# A helical minibinder against a HigA2-like domain

A phenylalanine near the end of the target's chain is the only aromatic residue on a helical surface made largely of leucines and charged side chains. The target is a HigA2-like helix-turn-helix domain-containing protein from Gammaproteobacteria, and the design is a 64-residue minibinder.

Target sequence: MEDICITLVDNVWAPCSASSEEADLKRKKARLLIRVRERIVEAGRTANEAAGRLSLSDKQLQALMDGRASEFNLERLLGMASELFSL

Starting binder: SSASFALTQELLEIILEFFDAVEQKGPEELAKEAMKEYKKLRKEGREAEIIEAFENALKEIEAR

The two are predicted to dock like this:
Amino acid sequence: MEDICITLVDNVWAPCSASSEEADLKRKKARLLIRVRERIVEAGRTANEAAGRLSLSDKQLQALMDGRASEFNLERLLGMASELFSL
Amino acid sequence: SSASFALTQELLEIILEFFDAVEQKGPEELAKEAMKEYKKLRKEGREAEIIEAFENALKEIEAR
Repeated sequence: MEDICITLVDNVWAPCSASSEEADLKRKKARLLIRVRERIVEAGRTANEAAGRLSLSDKQLQALMDGRASEFNLERLLGMASELFSL
Repeated sequence: SSASFALTQELLEIILEFFDAVEQKGPEELAKEAMKEYKKLRKEGREAEIIEAFENALKEIEAR
């Protein structure tokens, strides 16, 4: 069961982060997701074509377009990254 | 497991650095080979070697 919490950090709401390492991981996952999106645009793919090529569900496609990396586990992100050079 | 979590963070960091280097200098062929080796090593449970493999590939790009 995934626990979701929000903490106040310097008067700014942030996702739950028990340590700076967890926050760092989330940022790195987001960077990777952004790279996937950029390669899709560079390849001239529509969102639906990208979903087919990356085997994304409708939820995952929306998360990709919204830049929500938390919807992807690491294995999924790495699989998507491996497709960056085949798009 | 906390060991698996730590490996995940290190792996993601080196892969991001590797992809940045490939984007700037190439060759994309090296990136394809690295991802193929990653999949093999992960399937075989040789996770420590994955990080070394990406580090070696990064060094190769930087030497170019």

Nobody has measured binding here; every structure and every outcome is a computed prediction. Each round makes its substitutions in the running best, which at first is the starting binder.

## The binder's first and second helices

Round 1 changes Phe5 to Leu, Gln9 to Lys and Leu12 to Phe in the binder's first helix, and Glu28 to Lys in its second. The starting binder cannot be placed reliably on the target, so none of its residues has contacts we can name. The computed result is weaker binding. The variant has no dependable placement either, which leaves the decline unexplained.

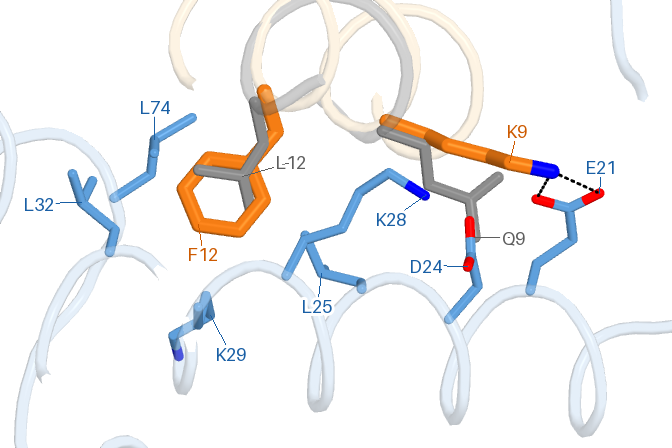
Leu12 to Phe and Gln9 to Lys near target Leu25, Lys28 and Leu32, with the old binder overlaid on the new pose; old side chains are gray, new ones orange and target residues blue. In every panel, a dashed line is a polar contact in that particular model; the discussion ignores those that don't recur across predictions.

Round 2 changes Leu16 to Glu in the first helix and Ala31 to Met in the second. When these enter the running best, predicted binding declines. Trading a leucine for a carboxylate may remove useful nonpolar surface, but the docking remains uncertain and the two effects cannot be separated.

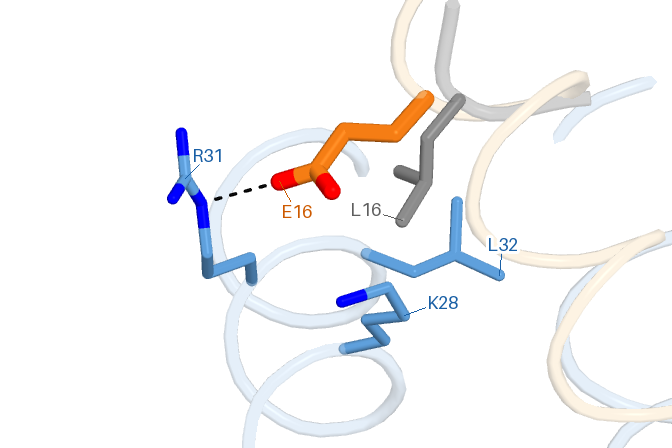
Leu16 to Glu beside target Lys28, Arg31 and Leu32.

Round 3 changes only Gln9 to Glu, adding a negative charge while keeping nearly the same shape. With this substitution, the target is expected to find the binder an essentially unchanged partner. No definite binding mode emerges, and the glutamate is not carried forward.

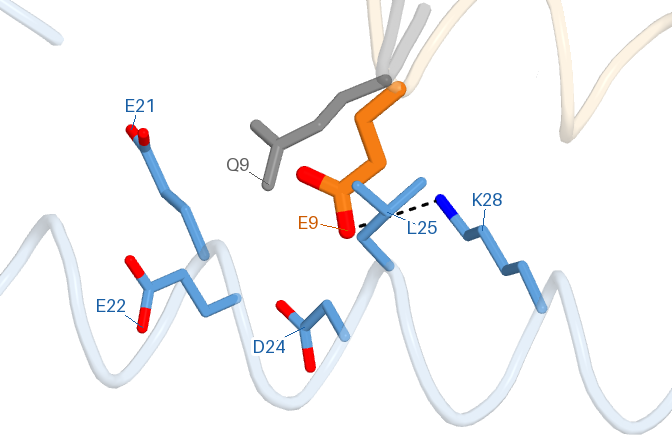
Gln9 to Glu near target Glu21, Asp24, Leu25 and Lys28.

Round 4 combines Leu16 to Lys and Asp20 to Gly in the first helix with Glu28 to Met and Ala31 to Asp in the second. What this does to modelled binding is weaken it. Glycine tends to destabilize a helix, which could contribute, though there are no trustworthy contacts to consult.

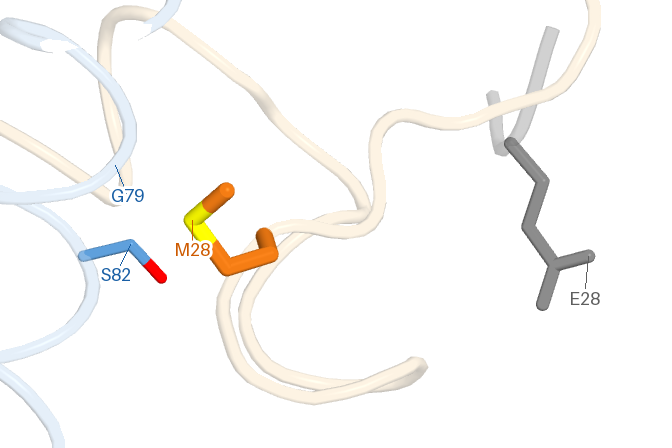
Glu28 to Met near target Gly79 and Ser82, with the old binder overlaid on the new pose.

Round 5 alters two neighbours in the first helix, Phe19 to Tyr and Asp20 to Asn, adding a hydroxyl and removing a charge. In the prediction, the pair seems to hurt binding. The complex is still too poorly defined to say why.

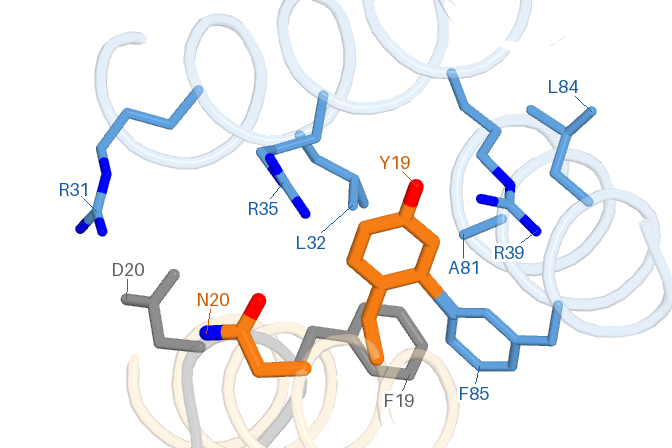
Phe19 to Tyr and Asp20 to Asn among target Arg31, Leu32, Arg35 and Phe85.

Round 6 changes Thr8 to Leu, Gln9 to Arg and Leu11 to Ile in the first helix, and Glu29 to Asp in the second. This binder is predicted to bind more weakly than the running best. It finds no settled position, and the result tells us little about any one of its substitutions.

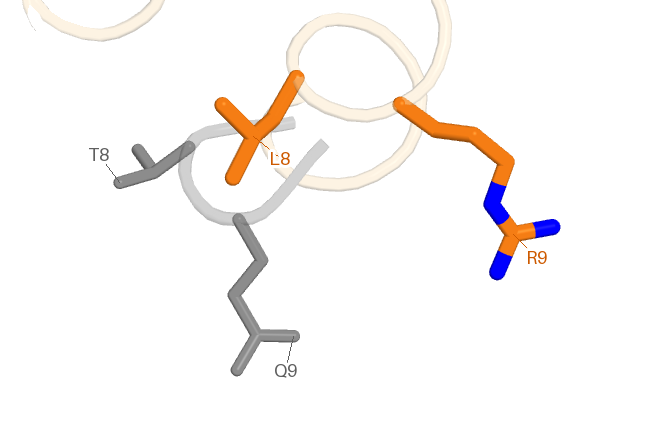
Gln9 to Arg and Thr8 to Leu, with the old binder overlaid on the new pose and no target residue near enough to draw.

Round 7 stays within the second helix, with Ala31 to Tyr and Arg42 to Gly. The computation gives weaker binding, so the starting binder remains the running best. Added bulk or a more flexible helix could be responsible, but without a credible docking both are guesses.

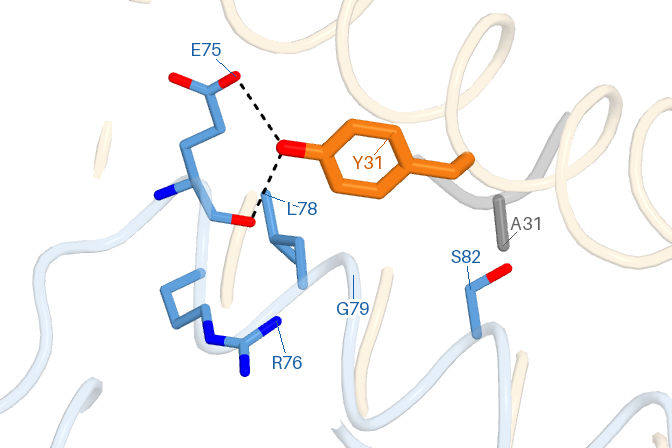
Ala31 to Tyr near target Glu75, Leu78 and Ser82, with the old binder overlaid on the new pose.

## The middle of the first helix

Round 8 changes Ala3 to Pro in the binder's opening loop, and Ile15 to Met, Phe19 to Leu and Glu23 to Lys along one face of the first helix. When these are introduced, predicted binding improves greatly, and the variant becomes the running best with all four retained.

The binder now has a well-defined position. Its Met15 rests against target Leu78, its Leu19 meets target Phe85, and its Lys23 forms salt bridges with target Glu38 and Glu42. Pro3 makes no lasting contact. Plausibly the flexible methionine and smaller leucine fit the nonpolar surface better, while the charge reversal turns repulsion into attraction. The credit belongs to the set, since none is tested alone.

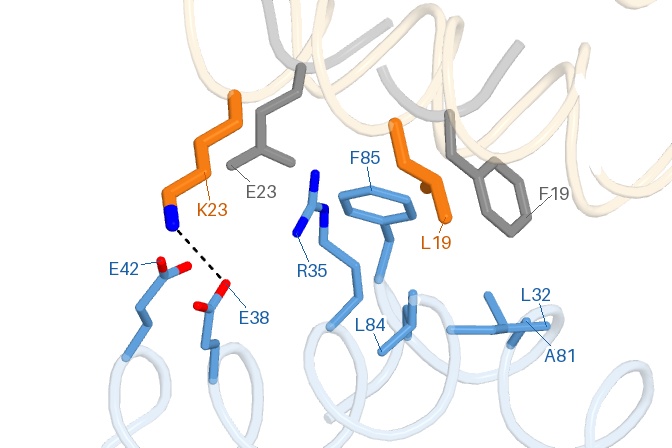
Phe19 to Leu and Glu23 to Lys with target Arg35, Glu38, Glu42 and Phe85.

Round 9 changes Met15 to Lys and Leu16 to Val. The methionine touches target Leu78, while the leucine lies against target Lys28, Arg31 and Leu32. With both built in, the target is predicted to find this binder a far looser partner, and the defined docking disappears. Lysine would bring a charge onto a leucine surface, and valine has less reach and is less comfortable in a helix, so either could undermine the packing.

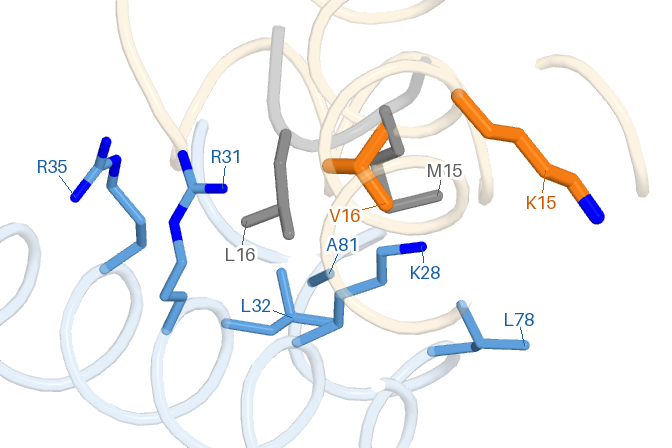
Leu16 to Val and Met15 to Lys, superposed on the earlier pose, near target Lys28, Arg31, Leu32 and Leu78.

## The polar edge of the first helix

Round 10 changes Gln9 to Ala, Glu13 to Gln, Asp20 to His and Val22 to Ala. Binder Gln9 hydrogen-bonds to the backbone of target Glu21 and touches target Leu25. Binder Glu13 pairs with target Lys28, and Asp20 with target Arg31 and Arg35, while Val22 has no consistent partner. The modelled effect is to weaken binding severely. The variant can no longer be placed with confidence, probably in part because both acids facing this basic patch are gone.

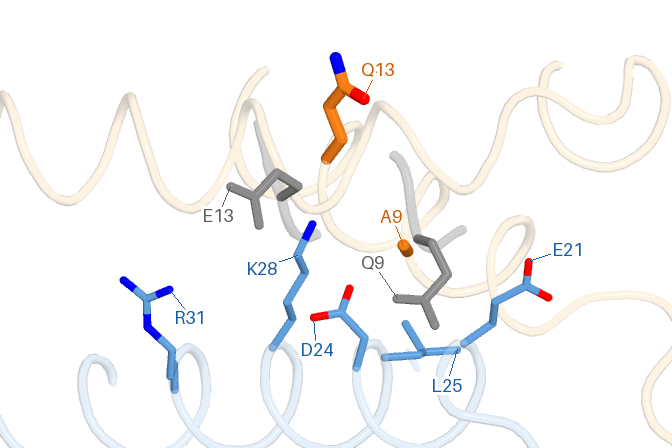
Gln9 to Ala and Glu13 to Gln near target Glu21, Leu25, Lys28 and Arg31.

Round 11 changes Gln9 to Ile and Val22 to Thr, replacing the glutamine that reaches target Glu21 and Leu25 and the valine that has no regular contact. This pair seems to hurt predicted binding badly, and the placement becomes uncertain. Isoleucine cannot make the glutamine's side-chain hydrogen bond, which may matter, although threonine could also disturb the binder's own packing.

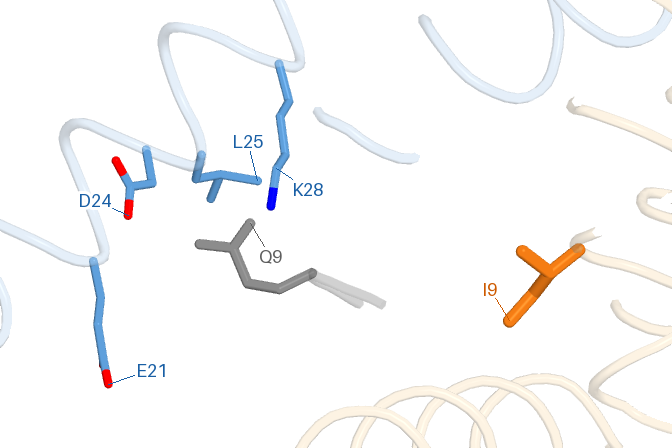
Gln9 to Ile, superposed on the earlier pose, near target Glu21, Asp24, Leu25 and Lys28.

Round 12 makes the single substitution Asp20 to Glu, lengthening the acid that bridges target Arg31 and Arg35. This binder is computed to bind far more weakly than the running best, and it loses its clear position. Because the charge is preserved, geometry is the likely cause: one extra methylene may carry the carboxylate past the spot where it can engage both arginines.

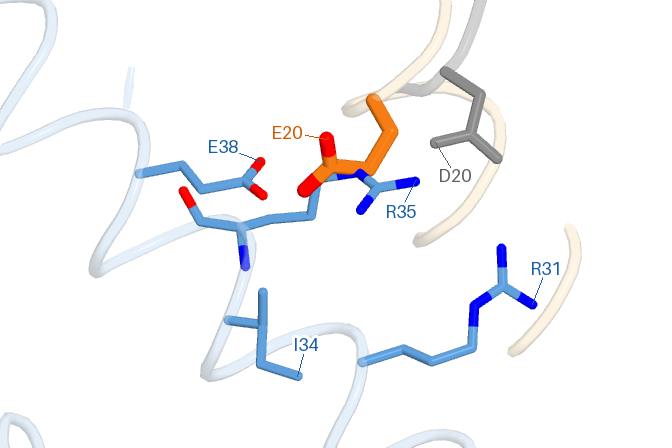
Asp20 to Glu, superposed on the earlier pose, beside target Arg31, Ile34, Arg35 and Glu38.

## The two ends of the interface

Round 13 changes Phe5 to Glu in the first helix and Lys32 to Arg in the second. The binder's phenylalanine leans on target Leu25, and its lysine only grazes target Phe85. The computed result is tighter binding, and both substitutions pass into the running best.

Binder Arg32 now lies against target Ser86, while Glu5 has no persistent contact. Elsewhere, binder Lys23 loses its salt bridge to target Glu42. Arginine's broad end may cover the tip of the target helix better, and a glutamate near the start of a helix can stabilize it. Either might outweigh the lost contacts.

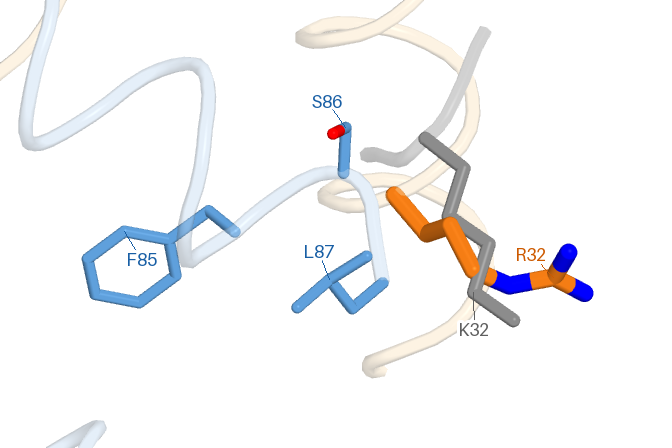
Lys32 to Arg beside target Phe85, Ser86 and Leu87.

Round 14 changes only Thr8 to Leu, early in the first helix, where the threonine touches target Leu74. When it enters the running best, predicted binding improves, and the leucine is kept. It retains that contact and extends to target Glu75 and Leu78, suggesting that a larger nonpolar side chain fills space the threonine leaves open. The same substitution is part of the unfavourable set in round 6, on a different background, so a group's result need not apply to each member.

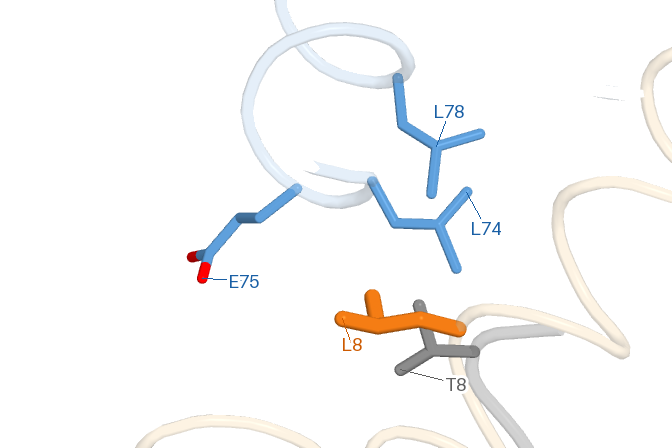
Thr8 to Leu with target Leu74, Glu75 and Leu78.

## The target's leucine patch and its borders

Round 15 changes Gln9 to Glu, Asp20 to Glu, Glu28 to Leu and Tyr38 to Glu. Binder Gln9 now touches target Leu25 and Leu74, and Asp20 still bridges target Arg31 and Arg35. In the second helix, Glu28 pairs with target Arg39 while sitting near the like charge of target Glu42, and Tyr38 covers target Leu78 and Ser82.

With these substitutions, the target is expected to find the binder a much looser partner. No reliable docking survives. Asp20 to Glu is damaging alone in round 12 and might suffice here, though losing the salt bridge at position 28 and putting a charge beside target Leu78 could add to the cost.

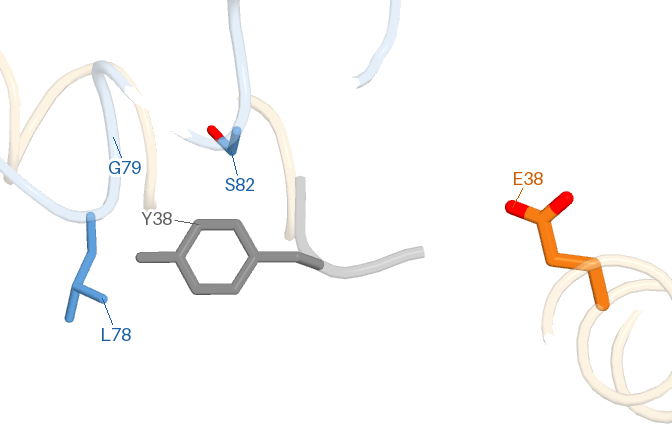
Tyr38 to Glu, superposed on the earlier pose, near target Leu78, Gly79 and Ser82.

Round 16 changes Leu8 to Val and Met15 to Phe. The leucine spans target Leu74, Glu75 and Leu78, and the methionine now contacts target Leu32 as well as Leu78. What the pair does to predicted binding is weaken it sharply, leaving the binder's position unresolved. Both replacements are hydrophobic, so shape is the probable issue: valine may fall short, much like the similarly branched threonine, and a rigid ring may not fit where methionine can bend.

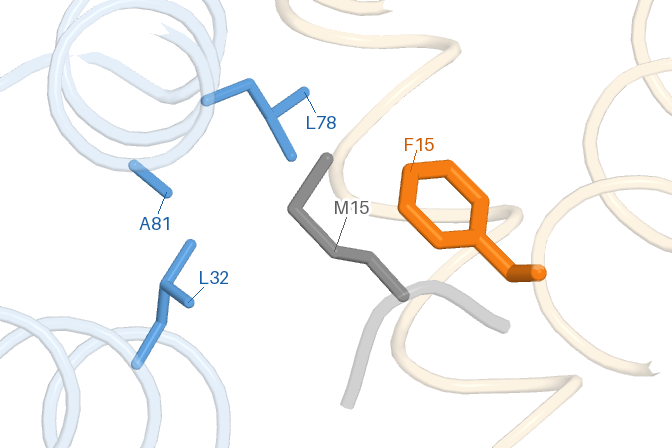
Met15 to Phe, superposed on the earlier pose, among target Leu32, Leu78 and Ala81.

Round 17 changes only Leu16 to Lys, where the leucine nestles against target Lys28, Arg31 and Leu32. This seems to hurt modelled binding greatly, and the complex loses its definition. The likely reason is that a positive charge arrives beside two basic side chains and a leucine. A preference for leucine also fits the declines with glutamate, lysine and valine here in earlier rounds, although those come with other substitutions.

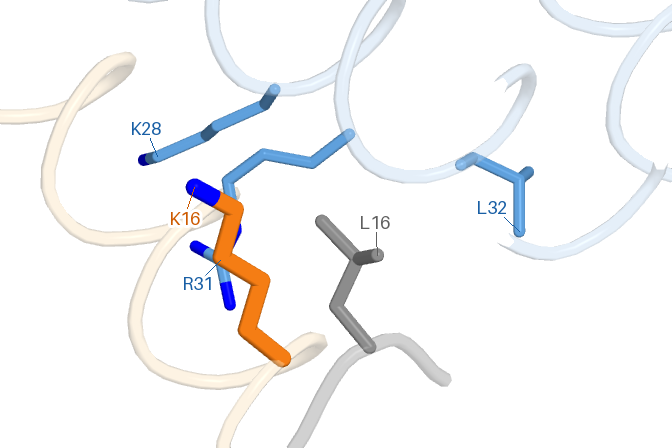
Leu16 to Lys, superposed on the earlier pose, beside target Lys28, Arg31 and Leu32.

## The whole interface

The overall best is the design from round 14: SSPSEALLQELLEIMLEFLDAVKQKGPEELAREAMKEYKKLRKEGREAEIIEAFENALKEIEAR

It carries Ala3 to Pro, Phe5 to Glu, Thr8 to Leu, Ile15 to Met, Phe19 to Leu, Glu23 to Lys and Lys32 to Arg. It is predicted to bind far better than the starting binder, through a confidently modelled interface.

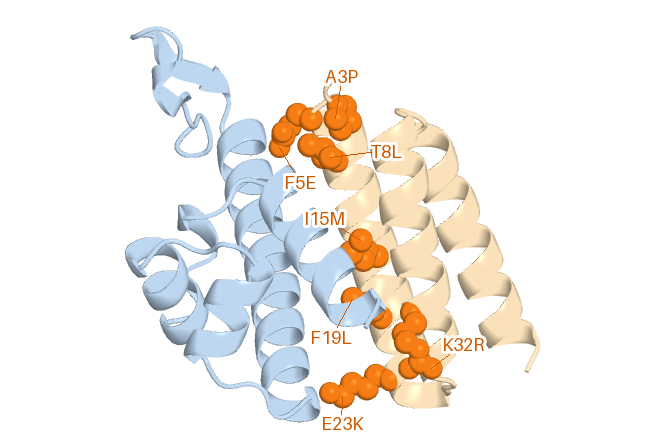
The whole final complex, with the target pale blue, the binder pale orange and the side chains that differ from the start as orange spheres.

Against this target, the predictions favor an aliphatic stripe along the binder's first helix. Leu8, Leu11, Leu12, Met15, Leu16 and Leu19 together cover target Leu32, Leu74, Leu78 and Phe85. Single substitutions support leucine at positions 8 and 16, while the case for the others rests on contacts and combined changes.

Beside that stripe they favor complementary charges, with binder Glu13 facing target Lys28, Asp20 facing target Arg31 and Arg35, and Lys23 facing target Glu38. Binder Gln9 borders target Leu25, and no variant replacing it does better. In the second helix, binder Arg32, Met35 and Tyr38 cover the target's surface from Leu78 to Leu87, while binder Glu28, Lys39 and Arg42 pair with target Arg39, Glu83 and Glu75 respectively. None of these second-helix roles is tested alone.

The predictions argue most directly against lysine at binder position 16 and the longer acid at position 20. Less directly, they discourage a charge or an aromatic ring at 15, valine at 8 or 16, and removal of the acids facing the target's basic patch. Throughout, they favor side chains that match the site in length and shape as well as in charge or hydrophobicity.